Shaping a nanobody against staphylococcal VraC

The target was the protein VraC from Staphylococcus, or possibly one domain of it. The site was a largely helical surface, rich in aromatic and aliphatic side chains, with acidic residues on one side and strands on the other. All structures and binding outcomes here were computed, not measured.

The target sequence was: MQRYLNVGRKETRYLNIEQQALMDYQALFDDASTTTIPLLFFARYWSKFELFQPFIGEAITLVETNVNQPQAILYEASIEATMTYMAYKKIKGFERFQFELALPHDNTIQQTFVKRVGH

The binder, a nanobody of 119 residues, started as: EVQLVESGGGLVKPGGSLRLSCAASGFTFSNYIMAWFRQAPGKEREFVSKIEIDGSTKYADSVKGRFTISRDNAKNSLYLQMNSLRAEDTAVYYCARVSFTPFGYEIIWGQGTLVTVSS

Predicted starting complex, target first:
């Protein structure tokens, strides 16, 4: 799948939220709520999306995370999420690409990655 | 390869003490948050304690005042001093390394060491 041809594409999936993994995360980061899912917990699911598969196993570096959380997300075992391939740019020696994960109640996580071209 | 090897578990009477150790290898130990979790038979895994990179600590309410987490960065080792042990402290205790990747947080688990508190 060619990376630059997919900009603008969206993919919707149901994410299976393992309760033990969520409890471990909450305990480590002192989250006071036991009924909501911390937004950044969802970052673990990027690899579940086919749209992101071309980047799995690449030497990528996360350089920016932006979150918008207008409303807390209550725990459910299955959460609908939509990934959007937001942007791609090749700048002298580097590829820069951005994805957004849209979550219930207009919550979003955007992450920007870079990779050195040709190694 | 990242490895975490727990030791020091055993059988102890209520009111007794044990010191658990976790030998770490394959990574720069001083750069990571380290934690202890435990899992009693038939129960979900639960947080016990963590120690931050700067040395600050956190404890579950059930062990606060009785357990002390520490680290020795020169020896790549994590410790849990357990005092005033109770029957409800019986569990397999797991050493954990907490790290952040481009895909969110990751926990690497050791194999566990069994602590049995029994009369």
């Amino acid at each position: 799948m060619q990376r630059y041809l997919n900009v603008g594409r969206k993919e919707t999936r149901y994410l299976n939220i393992e309760q033990q993994a969520l409890m471990d995360y909450q305990a480590l980061f002192d989250d006071a709520s036991t009924t909501t899912i911390p937004l950044l917990f969802f970052a673990r699911y990027w690899s579940k999306f086919e749209l992101f598969q071309p980047f799995i196993g690449e030497a990528i570096t996360l350089v920016e995370t932006n979150v918008n959380q207008p409303q807390a997300i209550l725990y459910e075992a299955s959460i609908e999420a939509t990934m959007t391939y937001m942007a791609y740019k090749k700048i002298k020696g580097f590829e820069r690409f951005q994805f957004e994960l849209a979550l219930p109640h207009d919550n979003t996580i955007q992450q920007t990655f870079v990779k050195r071209v040709g190694h | 390869e990242v490895q975490l090897v727990e030791s020091g578990g055993g059988l102890v009477k209520p009111g007794g003490s044990l010191r658990l150790s976790c030998a770490a290898s394959g990574f720069t130990f001083s750069n990571y948050i380290m934690a202890w979790f435990r899992q009693a038979p038939g129960k979900e895994r639960e947080f016990v304690s963590k120690i931050e990179i700067d040395g600050s600590t956190k404890y579950a309410d059930s062990v606060k005042g009785r357990f002390t987490i520490s680290r020795d960065n020169a020896k790549n080792s994590l410790y849990l001093q357990m005092n005033s042990l109770r029957a409800e402290d019986t569990a397999v205790y797991y050493c954990a390394r907490v790290s952040f990747t481009p895909f969110g947080y990751e926990i690497i688990w050791g194999q566990g060491t069994l602590v049995t508190v029994s009369s």

Numbering runs sequentially along each chain, not by an antibody scheme. In the starting model, the binder's framework residues Phe37, Phe47 and Trp109 covered the target helix carrying Asp24 and Leu28, and binder Arg45 formed a salt bridge with that aspartate. The second and third binding loops, CDR2 and CDR3, extended the interface. Each variant was made from, and compared with, the best design so far, which I'll call the working design.

We begin in CDR3, with leucine in place of Val98 and proline in place of Phe103. The valine had rested on target Leu28, the phenylalanine on target Phe52 and Ile56. With these mutations, predicted binding weakened sharply. No reliable pose emerged, so crowding by leucine or a loop distorted by proline remained guesses.

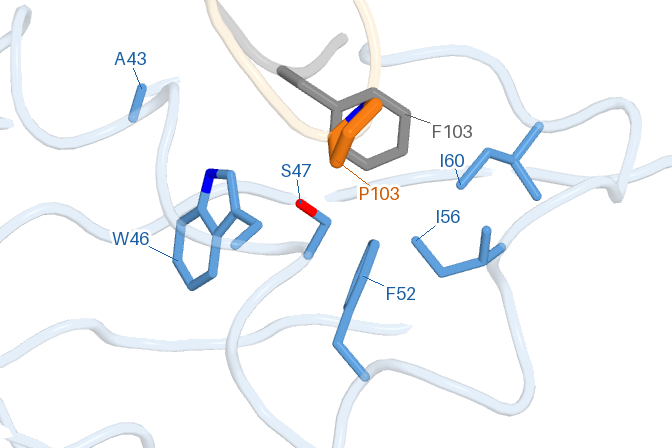
Proline in place of Phe103, with the old side chain gray, the new one orange, and target residues, including Phe52 and Ile56, blue. Each close-up shows one of several predicted models, with close polar atoms joined by dashes; the text counts only contacts that most of the models share.

Next came tyrosine in place of both Ala35, a CDR1 residue that grazed target Leu28, and Phe103, which lay against target Phe52 and Ile56. The computed verdict was strongly unfavorable. The binder could not be placed confidently; perhaps a large ring did not fit where alanine had been.

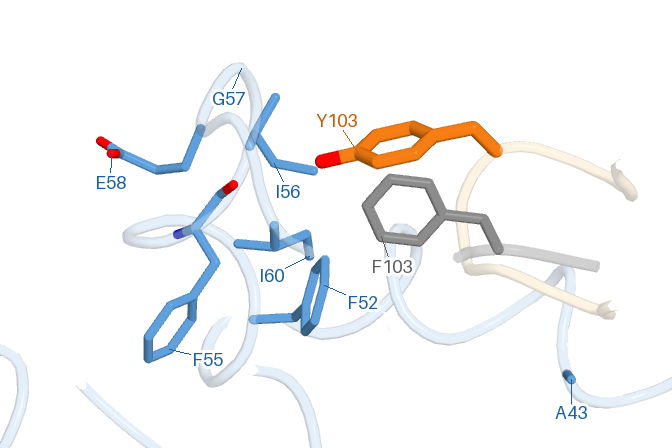
Tyrosine in place of Phe103, near target Phe52, Ile56 and Gly57.

Another variant put leucine in place of Phe103, beside that same target pair, and leucine in place of CDR3's Ile107, which touched target Leu28. Together they had essentially no effect on predicted binding, and the working design stayed. Leu103 kept target Phe52 but lost Ile56, while Leu107 met target Asp24 and Leu28. Staying hydrophobic apparently sufficed.

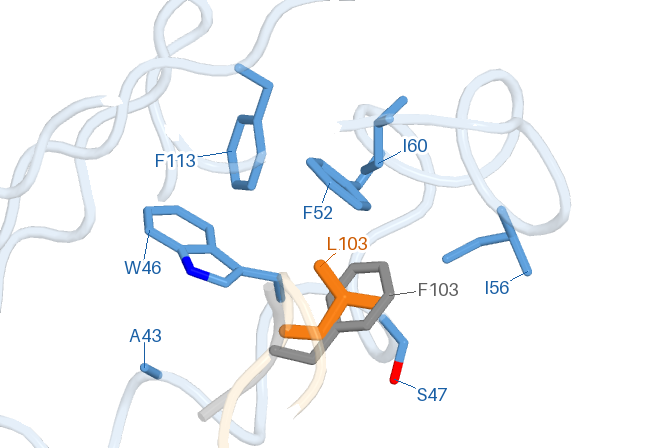
Leucine in place of Phe103, near target Trp46, Phe52 and Ile56.

Asparagine in place of Gly104 came with lysine in place of Tyr105, both in CDR3. The glycine had brushed target Ala43. The tyrosine had packed against target Tyr25 and Phe41 and hydrogen-bonded to target Arg44 and the Ala21 backbone. Modelled binding came out weaker than for the working design. There was no dependable pose, but lysine would poorly replace a ring that both packs and bonds.

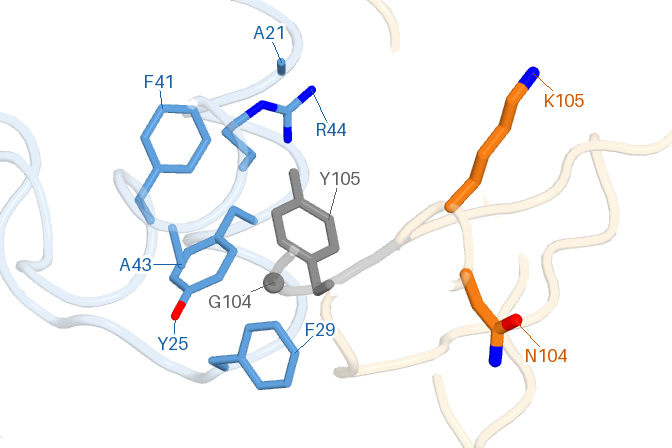
Lysine in place of Tyr105 and asparagine in place of Gly104, overlaid on the earlier pose near target Tyr25, Phe41 and Arg44.

Then came tyrosine in place of Val98, which touched target Leu28, and leucine in place of CDR3's Pro102, which touched target Phe113. With this pair, predicted binding fell steeply. The complex was left uncertain. Extra bulk at 98 or the loss of proline's rigidity could have been responsible.

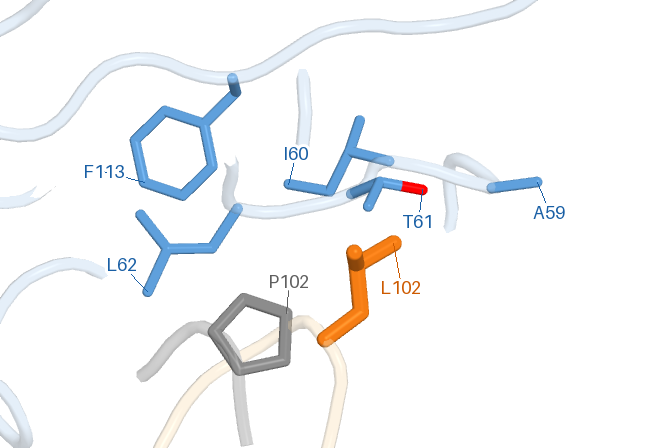
Leucine in place of Pro102, overlaid on the earlier pose near target Leu62 and Phe113.

Arginine in place of Lys58 changed CDR2's salt bridge partner for target Asp30, while tyrosine in place of Ile107 changed a contact with target Leu28. The prediction was heavily unfavorable, with no trustworthy pose. Since arginine preserves the charge, the bulky tyrosine seemed the likelier cause, though neither was tested alone.

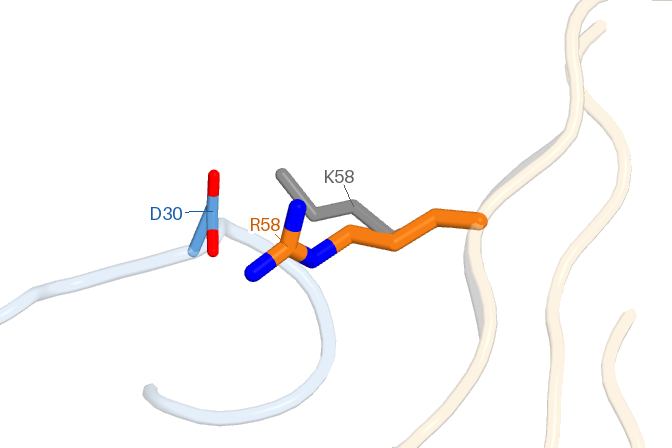
Arginine in place of Lys58, overlaid on the earlier pose beside target Asp30.

The next variant carried lysine in place of Gly104, by target Ala43, and arginine in place of Tyr105, whose ring lay against target Tyr25 and Phe41. These mutations impaired predicted binding. No firm contacts could be assigned, but two added positive charges may have suited neither the aromatic patch nor nearby target Arg44.

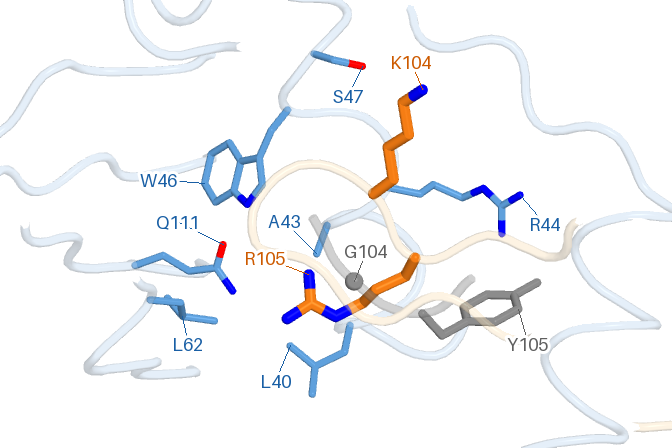
Arginine in place of Tyr105 and lysine in place of Gly104, with target Ala43, Arg44 and Trp46.

Leucine in place of Phe100, a CDR3 contact for target Phe29, was paired with tyrosine in place of Phe103, the contact for target Phe52 and Ile56. Computed binding came out about equal to that of the working design, which was retained. Leu100 made no lasting contact, and binder Lys58 stopped packing against target Asp30. Tyr103 kept the old partners, added target Ile60 and hydrogen-bonded to the backbone of target Gly57, so gains may have offset losses.

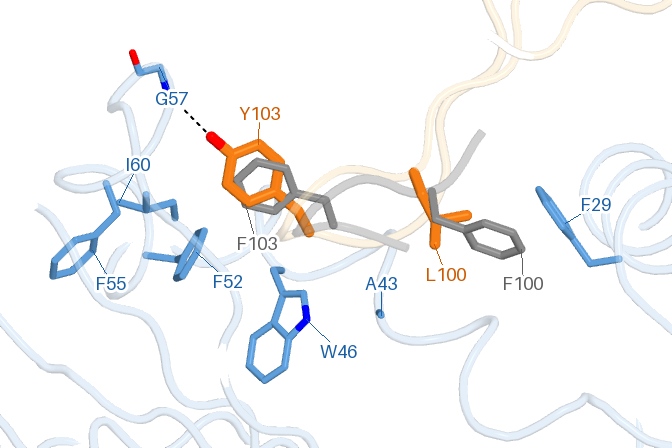
Tyrosine in place of Phe103 and leucine in place of Phe100, with target Phe29, Phe52 and Gly57.

Leucine then went in place of both Val98, on target Leu28, and Tyr105, on target Tyr25 and Phe41. With these two, modelled binding weakened greatly, and no convincing pose was found. Leucine is hydrophobic but cannot supply tyrosine's side-chain hydrogen bonds, and it may also have been too large at 98.

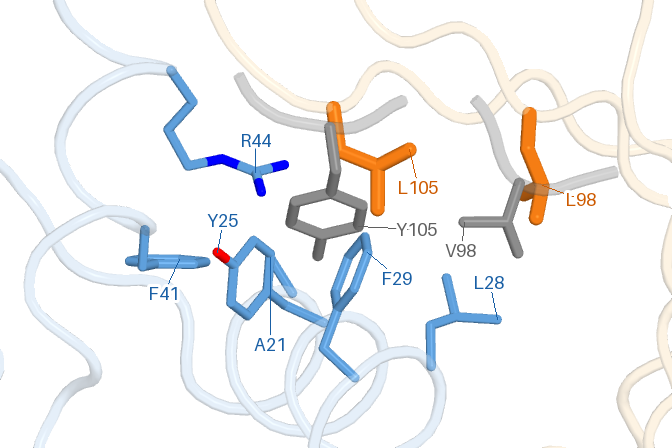
Leucine in place of both Tyr105 and Val98, with target Tyr25, Leu28 and Phe41.

Serine in place of Lys58, the partner of target Asp30, accompanied proline in place of Phe103, the partner of target Phe52 and Ile56. The computed call was neutral, and neither was adopted. Ser58 had no persistent contact, while Pro103 lay against target Trp46, Phe52 and Phe113. The salt bridge seemed dispensable here, and the tolerated proline turned suspicion for the first variant toward binder Leu98.

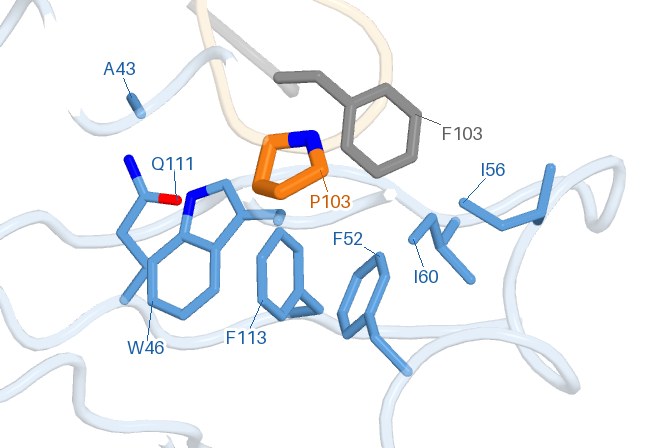
Proline in place of Phe103, among target Trp46, Phe52 and Phe113.

Within CDR2, phenylalanine in place of Ile53, which had no regular target contact, came with threonine in place of Lys58, which paired with target Asp30. When introduced, they reduced predicted binding. Without a reliable pose, contacts could not explain why.

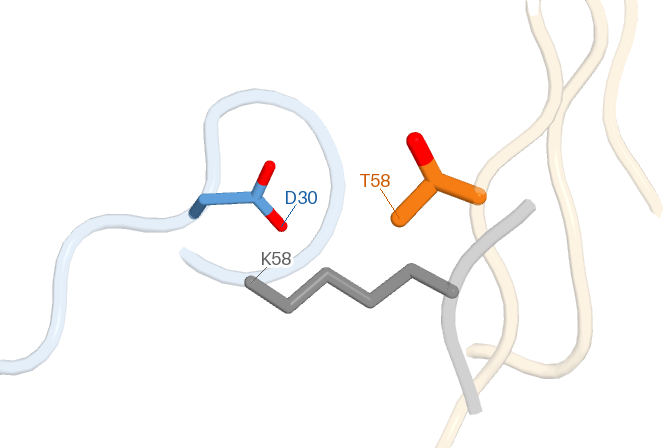
Threonine in place of Lys58, beside target Asp30.

Valine in place of Lys50 was combined with serine in place of Tyr105. That CDR2 lysine had packed against target Leu28 and hydrogen-bonded to its backbone, and the tyrosine had covered target Tyr25 and Phe41. Predicted binding came out weaker than for the working design. The arrangement was uncertain, but both shorter side chains plausibly fell short of the old partners.

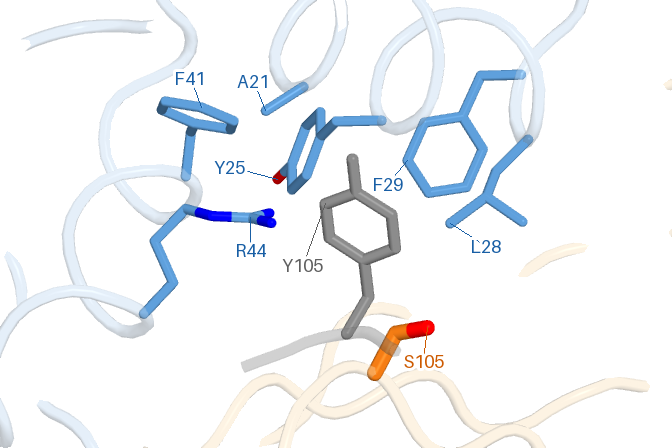
Serine in place of Tyr105, with target Tyr25, Phe41 and Arg44.

Another variant had valine in place of both Tyr105, against target Tyr25 and Phe41, and Ile107, against target Leu28. With these mutations, computed binding declined, and the pose was unresolved. Every replacement of Tyr105 had accompanied a loss, suggesting that its ring and hydroxyl mattered, although a second mutation was always present.

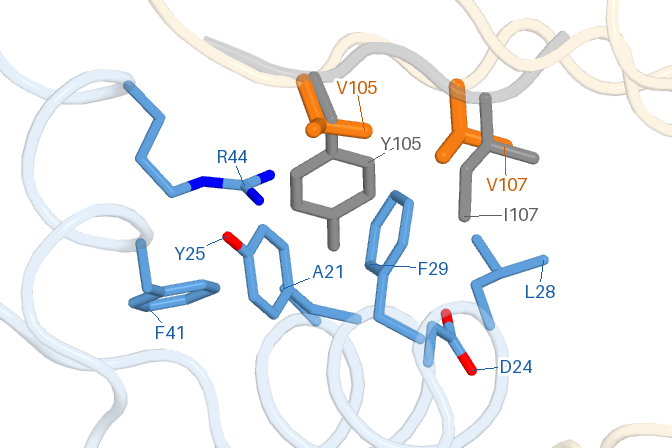
Valine in place of both Tyr105 and Ile107, with target Tyr25, Leu28 and Phe41.

Glutamine in place of Pro102, which touched target Phe113, joined tyrosine in place of Phe103, which touched target Phe52 and Ile56. The predicted effect was neutral, leaving the working design unchanged. Gln102 lay against target Ile60, while Tyr103 kept both partners and again bonded to the backbone of target Gly57. This stretch of the loop appeared adaptable.

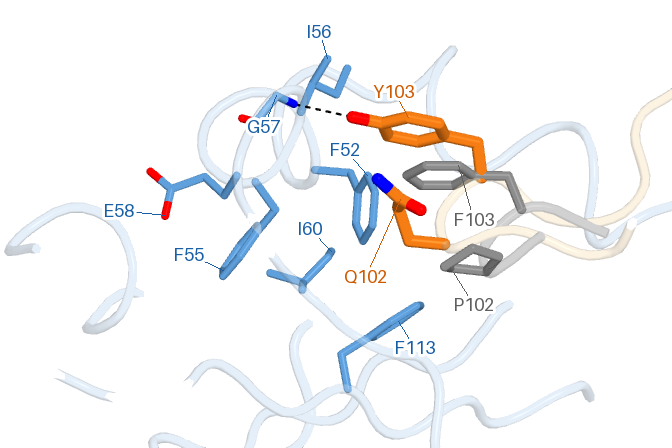
Tyrosine in place of Phe103 and glutamine in place of Pro102, with target Phe52, Gly57 and Ile60.

Methionine in place of Ile33, a CDR1 residue with no stable target contact, came with proline in place of Phe103, on target Phe52 and Ile56. Together they improved predicted binding, and this became the working design. Met33 reached target Phe29, Pro103 met target Ser47, Phe52 and Ile56, and binder Pro102 gained target Thr61. Methionine's longer, flexible chain suits an aromatic neighbor and may have helped, but its contribution was not isolated.

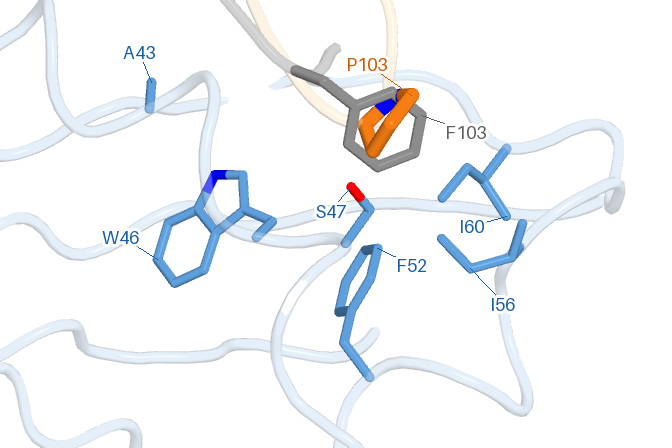
Proline in place of Phe103, with target Ser47, Phe52 and Ile56.

From there came proline in place of Met33, which touched target Phe29, and threonine in place of Lys58, still paired with target Asp30. Modelled binding came out weaker than for the working design, and no pose was credible. Proline may have cost the new contact or strained the backbone, though threonine at 58 had also appeared in an earlier loss.

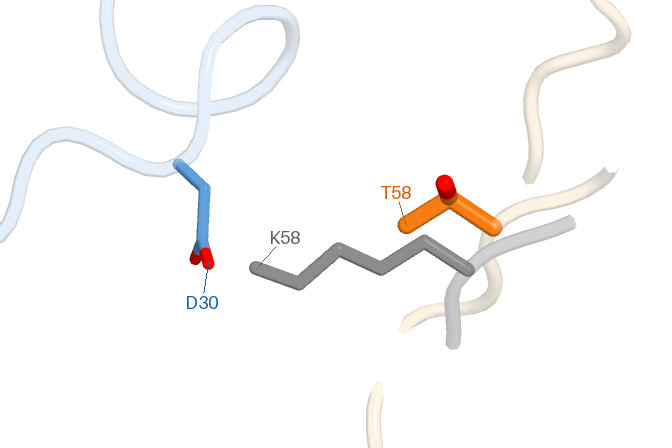
Threonine in place of Lys58, shown with target Asp30.

Phenylalanine in place of Pro103 was paired with leucine in place of Gly104. The proline had touched target Ser47, Phe52 and Ile56, and the glycine had skimmed target Ala43 and Trp46. With these mutations, predicted binding improved greatly, and both were carried forward alongside Met33.

The restored Phe103 now nestled among target Trp46, Phe52, Leu62 and Phe113, and Leu104 made a backbone-to-backbone hydrogen bond with target Ala43. Binder Phe100 gained target Tyr25 and Leu40. Binder Pro102 left target Ile60, Thr61 and Phe113, and its backbone bonded to target Gln111. Leucine, being less flexible than glycine, may have favored a loop shape that seated both rings better, though the two mutations were not separated.

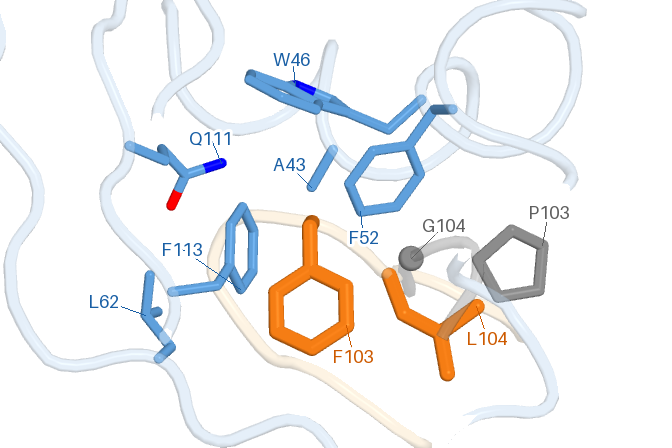
Phenylalanine in place of Pro103 and leucine in place of Gly104, with the old binder overlaid on the new pose near target Ala43, Trp46 and Phe113.

Next were tyrosine in place of Met33, on target Phe29, and isoleucine in place of Val98, on target Leu28. The computed judgment was strongly unfavorable, with no dependable pose. Every enlargement of Val98 had accompanied a large loss, hinting at a tight space, but the tyrosine could also have contributed.

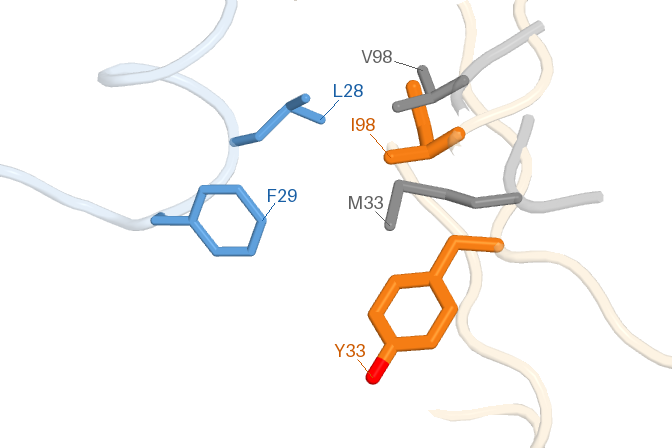
Isoleucine in place of Val98 and tyrosine in place of Met33, with target Leu28 and Phe29.

Valine in place of Phe100 came with arginine in place of Pro102. The phenylalanine had contacted target Tyr25, Phe29 and Leu40, and the proline target Leu62 and Gln111. When introduced, these severely impaired predicted binding. Val100 held no steady contact, and Arg102 only grazed target Leu40, Leu62 and Gln111. Binder Ile107 regained target Leu28, but binder Lys58 and Leu104 lost their hydrogen bonds to the backbones of target Ala27 and Ala43, respectively. The loop had probably lost its close fit.

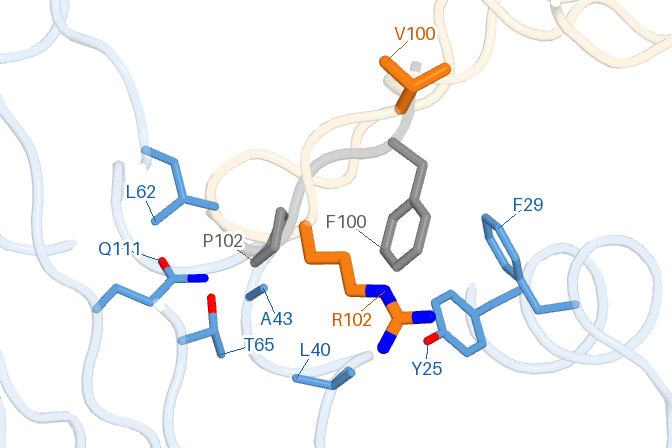
Arginine in place of Pro102 and valine in place of Phe100, with target Tyr25, Leu40, Leu62 and Gln111.

The best design overall differed from the start only by methionine in place of Ile33 and leucine in place of Gly104. It was predicted to bind far better than the starting nanobody, with moderate confidence in the modelled interface.

Its sequence was: EVQLVESGGGLVKPGGSLRLSCAASGFTFSNYMMAWFRQAPGKEREFVSKIEIDGSTKYADSVKGRFTISRDNAKNSLYLQMNSLRAEDTAVYYCARVSFTPFLYEIIWGQGTLVTVSS

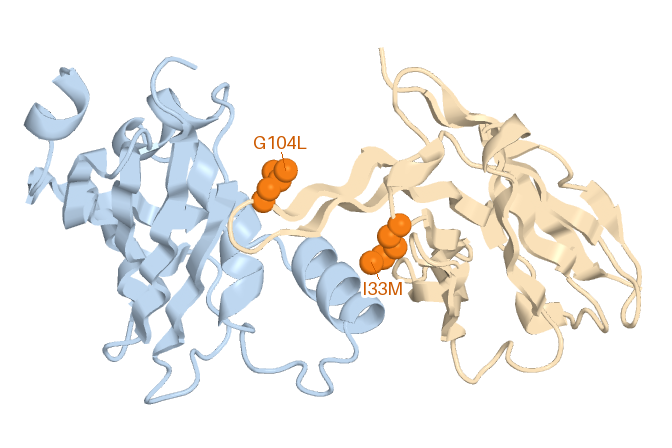
The whole final complex, with the target pale blue, the binder pale orange, and the changed side chains, Met33 and Leu104, as orange spheres.

So what did this target want? The predictions favored hydrophobic cover for target Leu28, from binder Phe37, Phe47 and a compact Val98, with binder Lys50 bonding to its backbone. Binder Arg45 and Trp109 met target Asp24, although the framework contacts were never varied. In CDR3, the best model had Phe100 and Tyr105 against target Tyr25 and Phe29, Phe103 in the patch around target Trp46 and Phe52, and backbone hydrogen bonds from Pro102 and Leu104. A flexible Met33 added contact with target Phe29.

Binder position 103 accepted several largely hydrophobic side chains, and the salt bridge to target Asp30 appeared optional. The predictions argued against enlarging Val98, replacing Tyr105, or putting positive charge at binder positions 102, 104 and 105. Because the mutations came in pairs, each of those lessons remained an inference.